Target, a Bacillaceae ferrous iron transporter FeoA-like domain-containing protein: MDLHAVQLGEKVKVKDLQQVDALLMKRLNAFGVKEGCQVCMIQKGWFSGACIMECQGQKIGLRKKDLMNIKVEQL

Starting design, an 82-residue minibinder: HNQQEEEEILEEFEDLLILMTQLLFNAMDLVRRGASPEELERLRRRFNQKFREAMELARRYGFDTSEAREVHRMFEEVMQQQ

The site combines a largely nonpolar strand surface (target Ile42, Ala50, Ile52 and Ile60 to Leu62) with a loop bearing Trp46, Phe47 and Ser48. The binder's first helix lies across the strands, pairing acidic side chains with target Lys59 and Arg63, while its third helix meets the loop. All structures and outcomes are computed, not measured, with each mutation's effect inferred from a predicted interface.

## Step 1: positions 21, 25 and 67

With Thr21Ala, Phe25Leu and Glu67Tyr, the binder is predicted to bind much more weakly than the start. Originally, Thr21 and Phe25 cover target Trp46 and Ile52, and Glu67 hydrogen-bonds to target Ser48. The variant cannot be placed reliably, so lost packing and hydrogen bonding are only plausible causes.

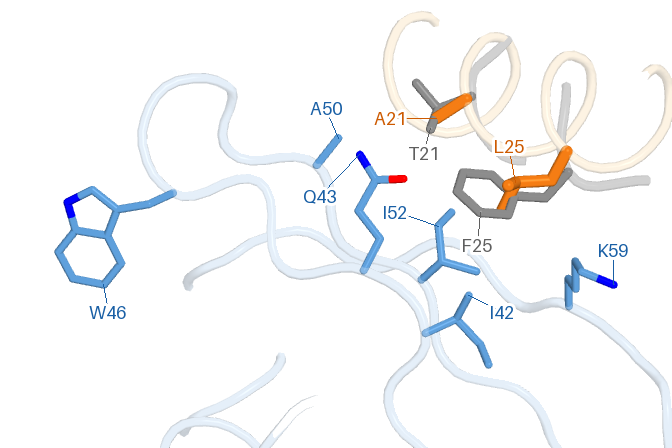
Phe25Leu and Thr21Ala near target Trp46 and Ile52, with old side chains gray, new ones orange and target residues blue. Throughout, dashed lines are the polar contacts of just the one model drawn; a bond that most other predictions lack is treated as absent in the text.

## Step 2: positions 11, 25 and 71

Glu11Asp, Phe25Leu and Val71Ala weaken predicted binding. In the start, Glu11 only grazes the target, whereas Phe25 lies against target Ile42, Trp46 and Ile52, and Val71 against target Phe47. Shrinking both hydrophobic side chains may loosen the fit, though the new arrangement is uncertain.

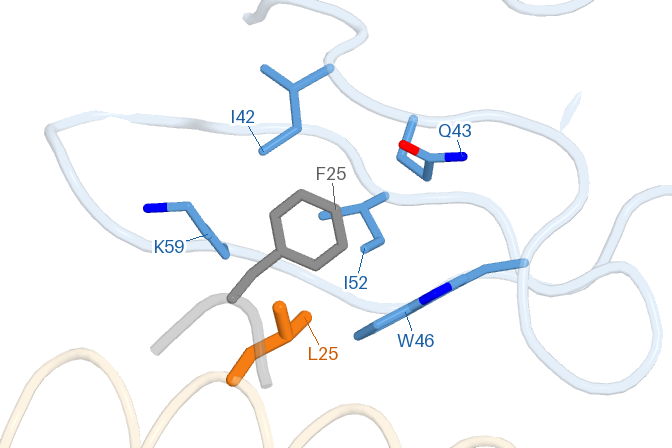
Phe25Leu beside target Ile42, Trp46 and Ile52.

## Step 3: positions 22 and 25

The pair Gln22Tyr and Phe25Ile gives a design predicted to bind much more weakly. Gln22 hydrogen-bonds to the backbone of target Gly61, which a bulky tyrosine may struggle to do, and isoleucine lacks Phe25's broad ring. No dependable model of the complex separates these explanations.

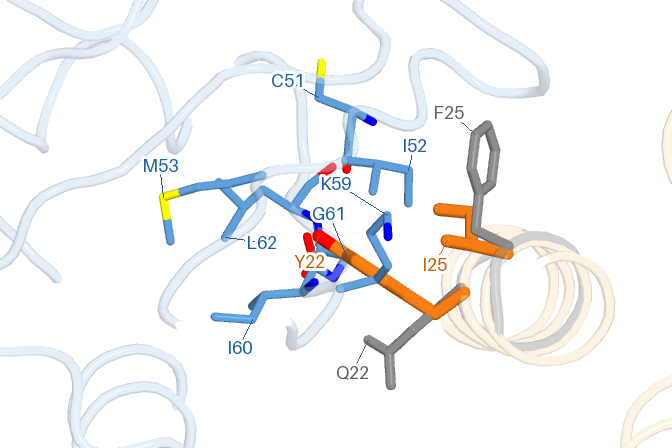
Phe25Ile and Gln22Tyr, overlaid on the earlier pose, near target Ile52, Ile60 and Gly61.

## Step 4: positions 14, 18 and 21

With Glu14Lys, Ile18Val and Thr21Val, the binder is predicted to bind more tightly and becomes the running best. Val18 keeps isoleucine's contacts with target Ala50 and Gly61 to Arg63. Val21 replaces a hydroxyl with a methyl, plausibly suiting its nonpolar surroundings, and adds target Phe47. Lys14 rests against target Arg63 despite their like charges, while binder Glu11 gains salt bridges to target Arg63 and Lys65. No single mutation can be credited.

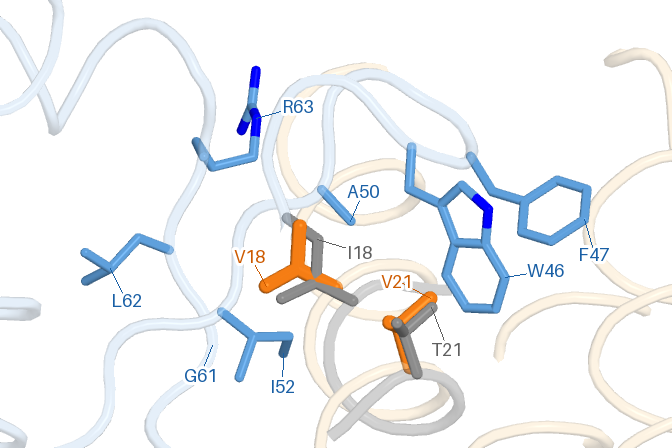
Ile18Val and Thr21Val against target Trp46, Phe47, Ala50 and Gly61.

## Step 5: positions 11, 15 and 21

Glu11Asp, Asp15Glu and Val21Tyr lower predicted affinity relative to the new running best. The shorter Asp11 loses both salt bridges, although Glu15 still pairs with target Arg63. Tyr21 keeps target Trp46 and Ala50 but loses Phe47 and Ile52, and binder Leu24 leaves target Trp46. The large ring may prevent close seating.

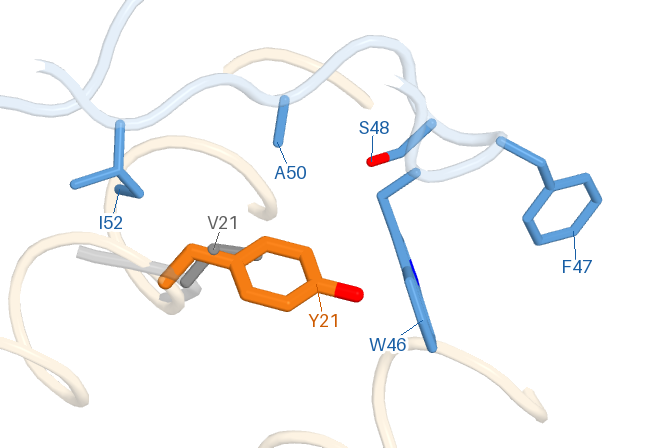
Val21Tyr among target Trp46, Phe47, Ala50 and Ile52.

## Step 6: positions 14, 15 and 18

A variant carrying Lys14Tyr, Asp15Phe and Val18Asn is predicted to bind much more weakly. Its placement is unresolved, but phenylalanine cannot replace Asp15's salt bridge to target Arg63, and asparagine would bring a polar amide to Val18's nonpolar seat by target Ala50 and Leu62.

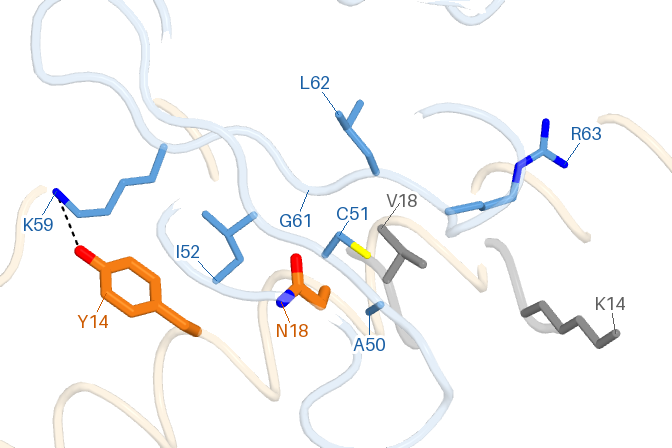
Val18Asn and Lys14Tyr near target Ala50, Leu62 and Arg63.

## Step 7: position 18

Val18Tyr alone makes predicted binding weaker. Valine touches target Ala50, Gly61, Leu62 and Arg63; tyrosine meets only Arg63, with a hydrogen bond, and the binder sits differently. This spot seems to suit a compact side chain.

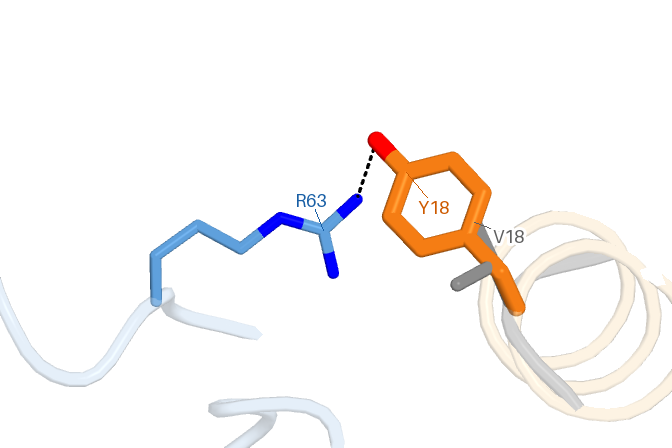
Val18Tyr beside target Arg63, with the old binder overlaid on the new pose.

## Step 8: positions 14, 15 and 19

After Lys14Glu, Asp15Glu and Leu19Tyr, the design is predicted to bind more weakly. Position 14 loses its contact with target Arg63, while Glu15 preserves the salt bridge there. Leu19 only brushes target Arg27, and tyrosine finds no lasting partner. These modest changes leave the cause unclear.

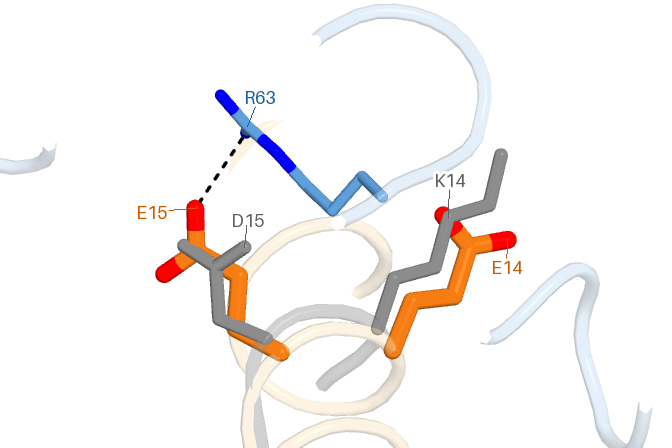
Asp15Glu and Lys14Glu beside target Arg63.

## Step 9: positions 17, 21 and 29

Leu17Asn, Val21Ile and Asp29Lys sharply reduce predicted affinity. In the running best, Leu17 leans on target Ser48, Val21 sits by target Ala50, and Asp29 pairs with target Lys59. Reversing that charge could create repulsion, but the variant's modelled position is too uncertain to confirm it.

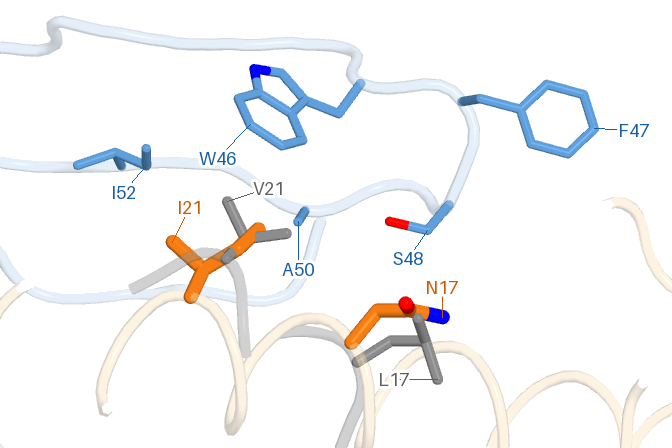
Val21Ile and Leu17Asn near target Trp46, Ser48 and Ala50.

## Step 10: positions 11, 22 and 29

Combining Glu11Asp, Gln22Trp and Asp29Trp yields a binder predicted to bind much more weakly, with no trustworthy placement. Gln22 hydrogen-bonds to target Arg27 and Gly61 in the running best, and both acids form salt bridges. Two bulky tryptophans and a shortened acid probably disrupt these polar pairings.

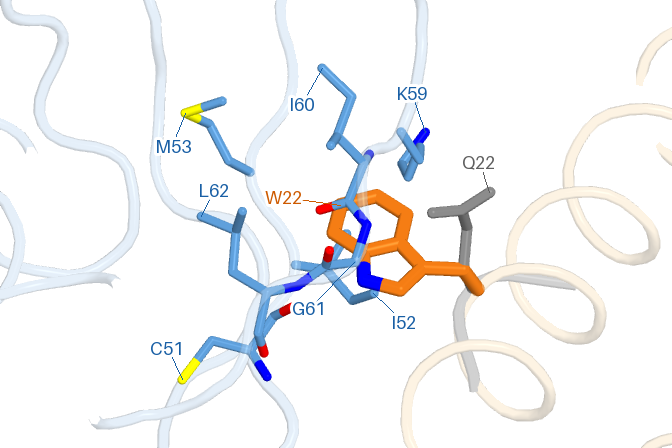
Gln22Trp, overlaid on the earlier pose, near target Ile60 and Gly61.

## Step 11: positions 24, 25 and 67

With Leu24Val, Phe25Val and Glu67Asp, binding is predicted to be weaker. Each shorter side chain gives something up: Val24 loses target Trp46, Val25 loses target Ile42, and Asp67 loses the backbone hydrogen bond to target Ser48 while keeping the side-chain one. A new contact between binder Gln22 and target Phe31 apparently does not compensate.

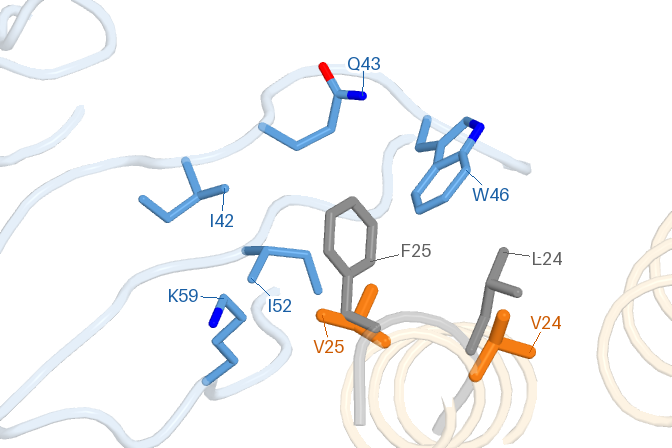
Phe25Val and Leu24Val beside target Ile42, Trp46 and Ile52.

## Step 12: positions 18, 24 and 25

The Val18Pro, Leu24Glu and Phe25Leu variant is predicted to bind much more weakly. Its contacts cannot be read with confidence. Proline may distort the first helix, glutamate puts charge where Leu24 covers target Trp46, and leucine removes the neighbouring Phe25 ring.

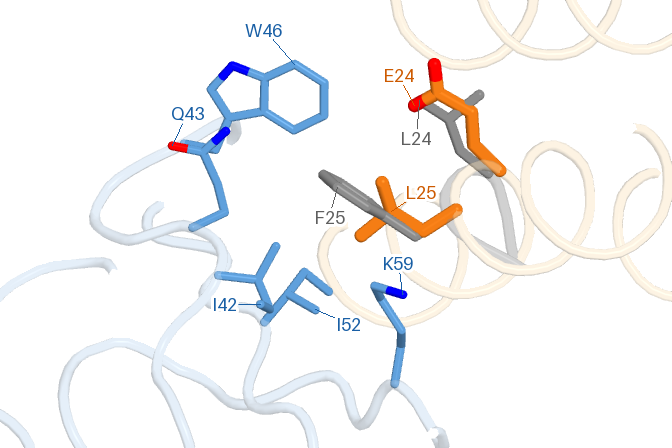
Phe25Leu and Leu24Glu, overlaid on the earlier pose, near target Ile42 and Trp46.

## Step 13: position 22

Gln22Glu alone makes predicted binding tighter and joins the running best. Glutamate, similar in shape to glutamine, retains the contacts with target Ile60 and Gly61, turns the hydrogen bond with target Arg27 into a salt bridge, and reaches target Phe31. Binder Leu19 also settles against target Arg27, and binder Asn26 hydrogen-bonds to the backbone of target Lys59. The new charge pair is the likeliest reason.

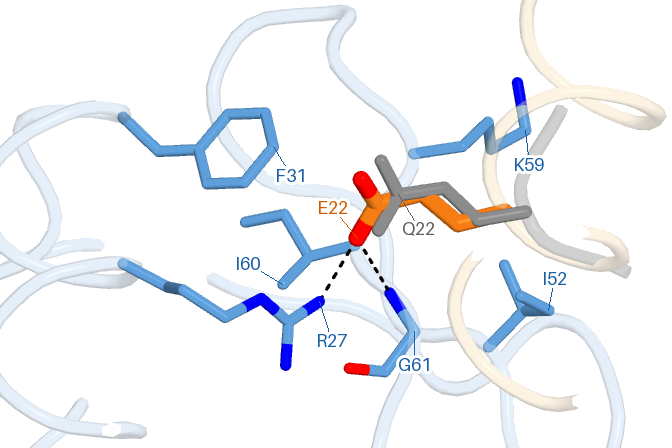
Gln22Glu among target Arg27, Phe31, Ile60 and Gly61.

## Step 14: positions 18 and 29

Given Val18Tyr and Asp29Tyr, the binder is predicted to bind much more weakly. This time Tyr18 keeps valine's partners, but Tyr29 trades the salt bridge with target Lys59 for contact with target Gly57, and binder Glu11 loses both its bridges. Accommodating two rings may come at the expense of these charge pairs.

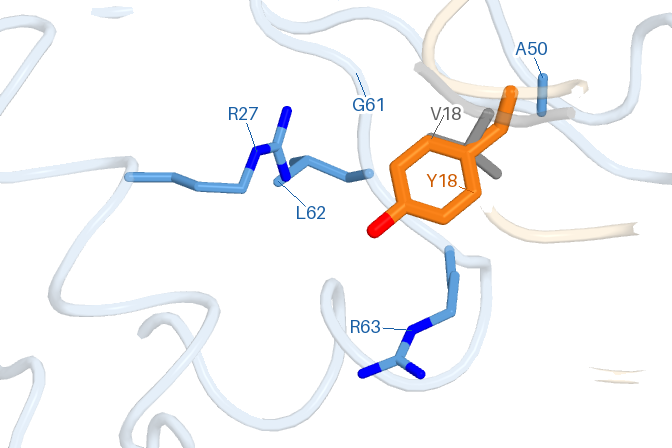
Val18Tyr near target Ala50, Gly61, Leu62 and Arg63.

## Step 15: positions 3 and 17

Gln3Pro and Leu17Ile raise predicted affinity, and both are carried forward. Position 3 has no steady target contact before or after. Ile17 keeps target Ser48 and adds Phe47, while binder Lys14 moves from the like-charged target Arg63 to Ser48. Either change could outweigh binder Glu11's lost bridge to target Arg63, though neither mutation is tested alone.

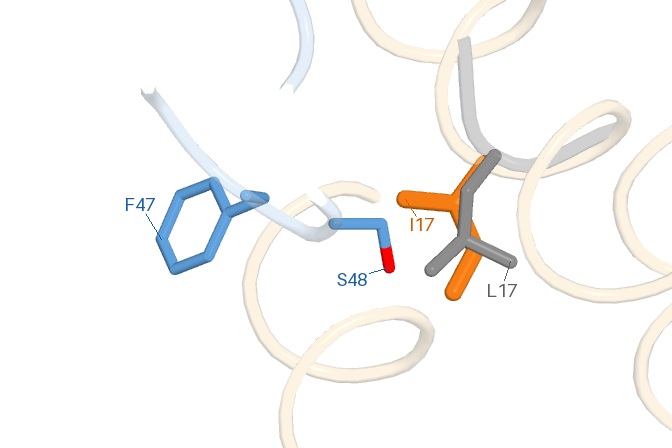
Leu17Ile beside target Phe47 and Ser48.

## Step 16: positions 18 and 22

Together, Val18Trp and Glu22Gln produce a design predicted to bind much more weakly. No reliable arrangement emerges. Glutamine gives up the charge that pairs with target Arg27, and tryptophan is probably too large for valine's place against target Ala50 and Gly61.

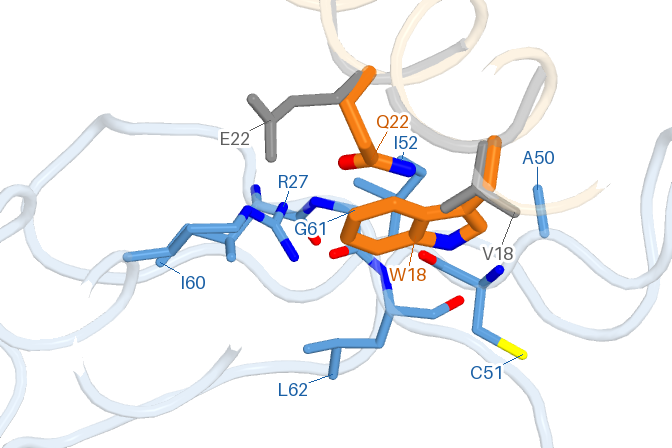
Glu22Gln and Val18Trp, overlaid on the earlier pose, near target Arg27, Ala50 and Gly61.

## Step 17: positions 29, 79 and 80

With Asp29Ser, Met79Glu and Gln80Ala, the design is predicted to bind more tightly, and all three are kept. Ser29 hydrogen-bonds to target Lys59 in place of a salt bridge, and binder Asp15 loses its bridge to target Arg63. Positions 79 and 80, in the third helix, have no lasting target partner before or after. The contacts do not explain this gain.

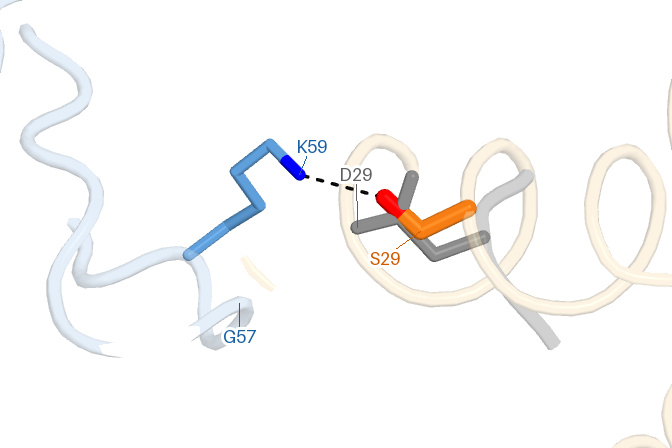
Asp29Ser beside target Gly57 and Lys59.

## What the predictions favor

The overall best design: HNPQEEEEILEEFKDLIVLMVELLFNAMSLVRRGASPEELERLRRRFNQKFREAMELARRYGFDTSEAREVHRMFEEVEAQQ

It carries Gln3Pro, Glu14Lys, Leu17Ile, Ile18Val, Thr21Val, Gln22Glu, Asp29Ser, Met79Glu and Gln80Ala, and is predicted to bind much more tightly than the start.

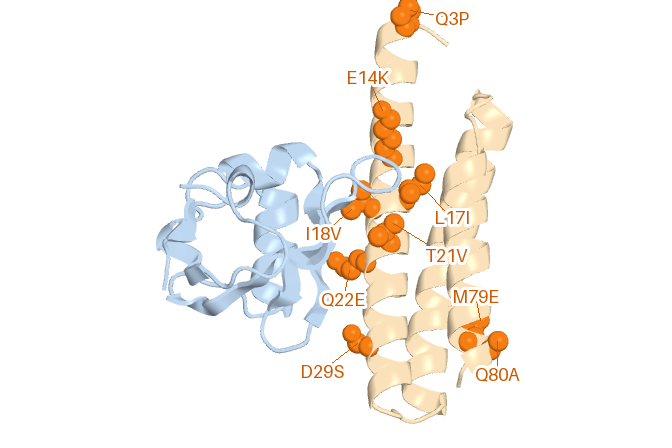
The final complex, with the target pale blue, the binder pale orange and mutated side chains as orange spheres.

The predictions favor compact hydrophobic side chains at binder positions 18 and 21, over target Ala50, and glutamate at 22, which reaches both target Arg27 and the Gly61 backbone. Single mutations support the choices at 18 and 22; the rest is inferred from combinations and contacts.

Around this core, the predictions favor larger nonpolar residues: binder Leu24 and Phe25 on target Trp46, and binder Ile17 and Val71 on target Phe47. Polar partners complete the rim, with binder Glu67 at target Ser48 and binder Asn26 and Ser29 at target Lys59. Not every salt bridge needs preserving.

Designs are predicted to bind more weakly when they include aromatic residues at binder positions 18, 21, 22 or 29, asparagine or proline at 18, lysine at 29, or a smaller replacement for Phe25.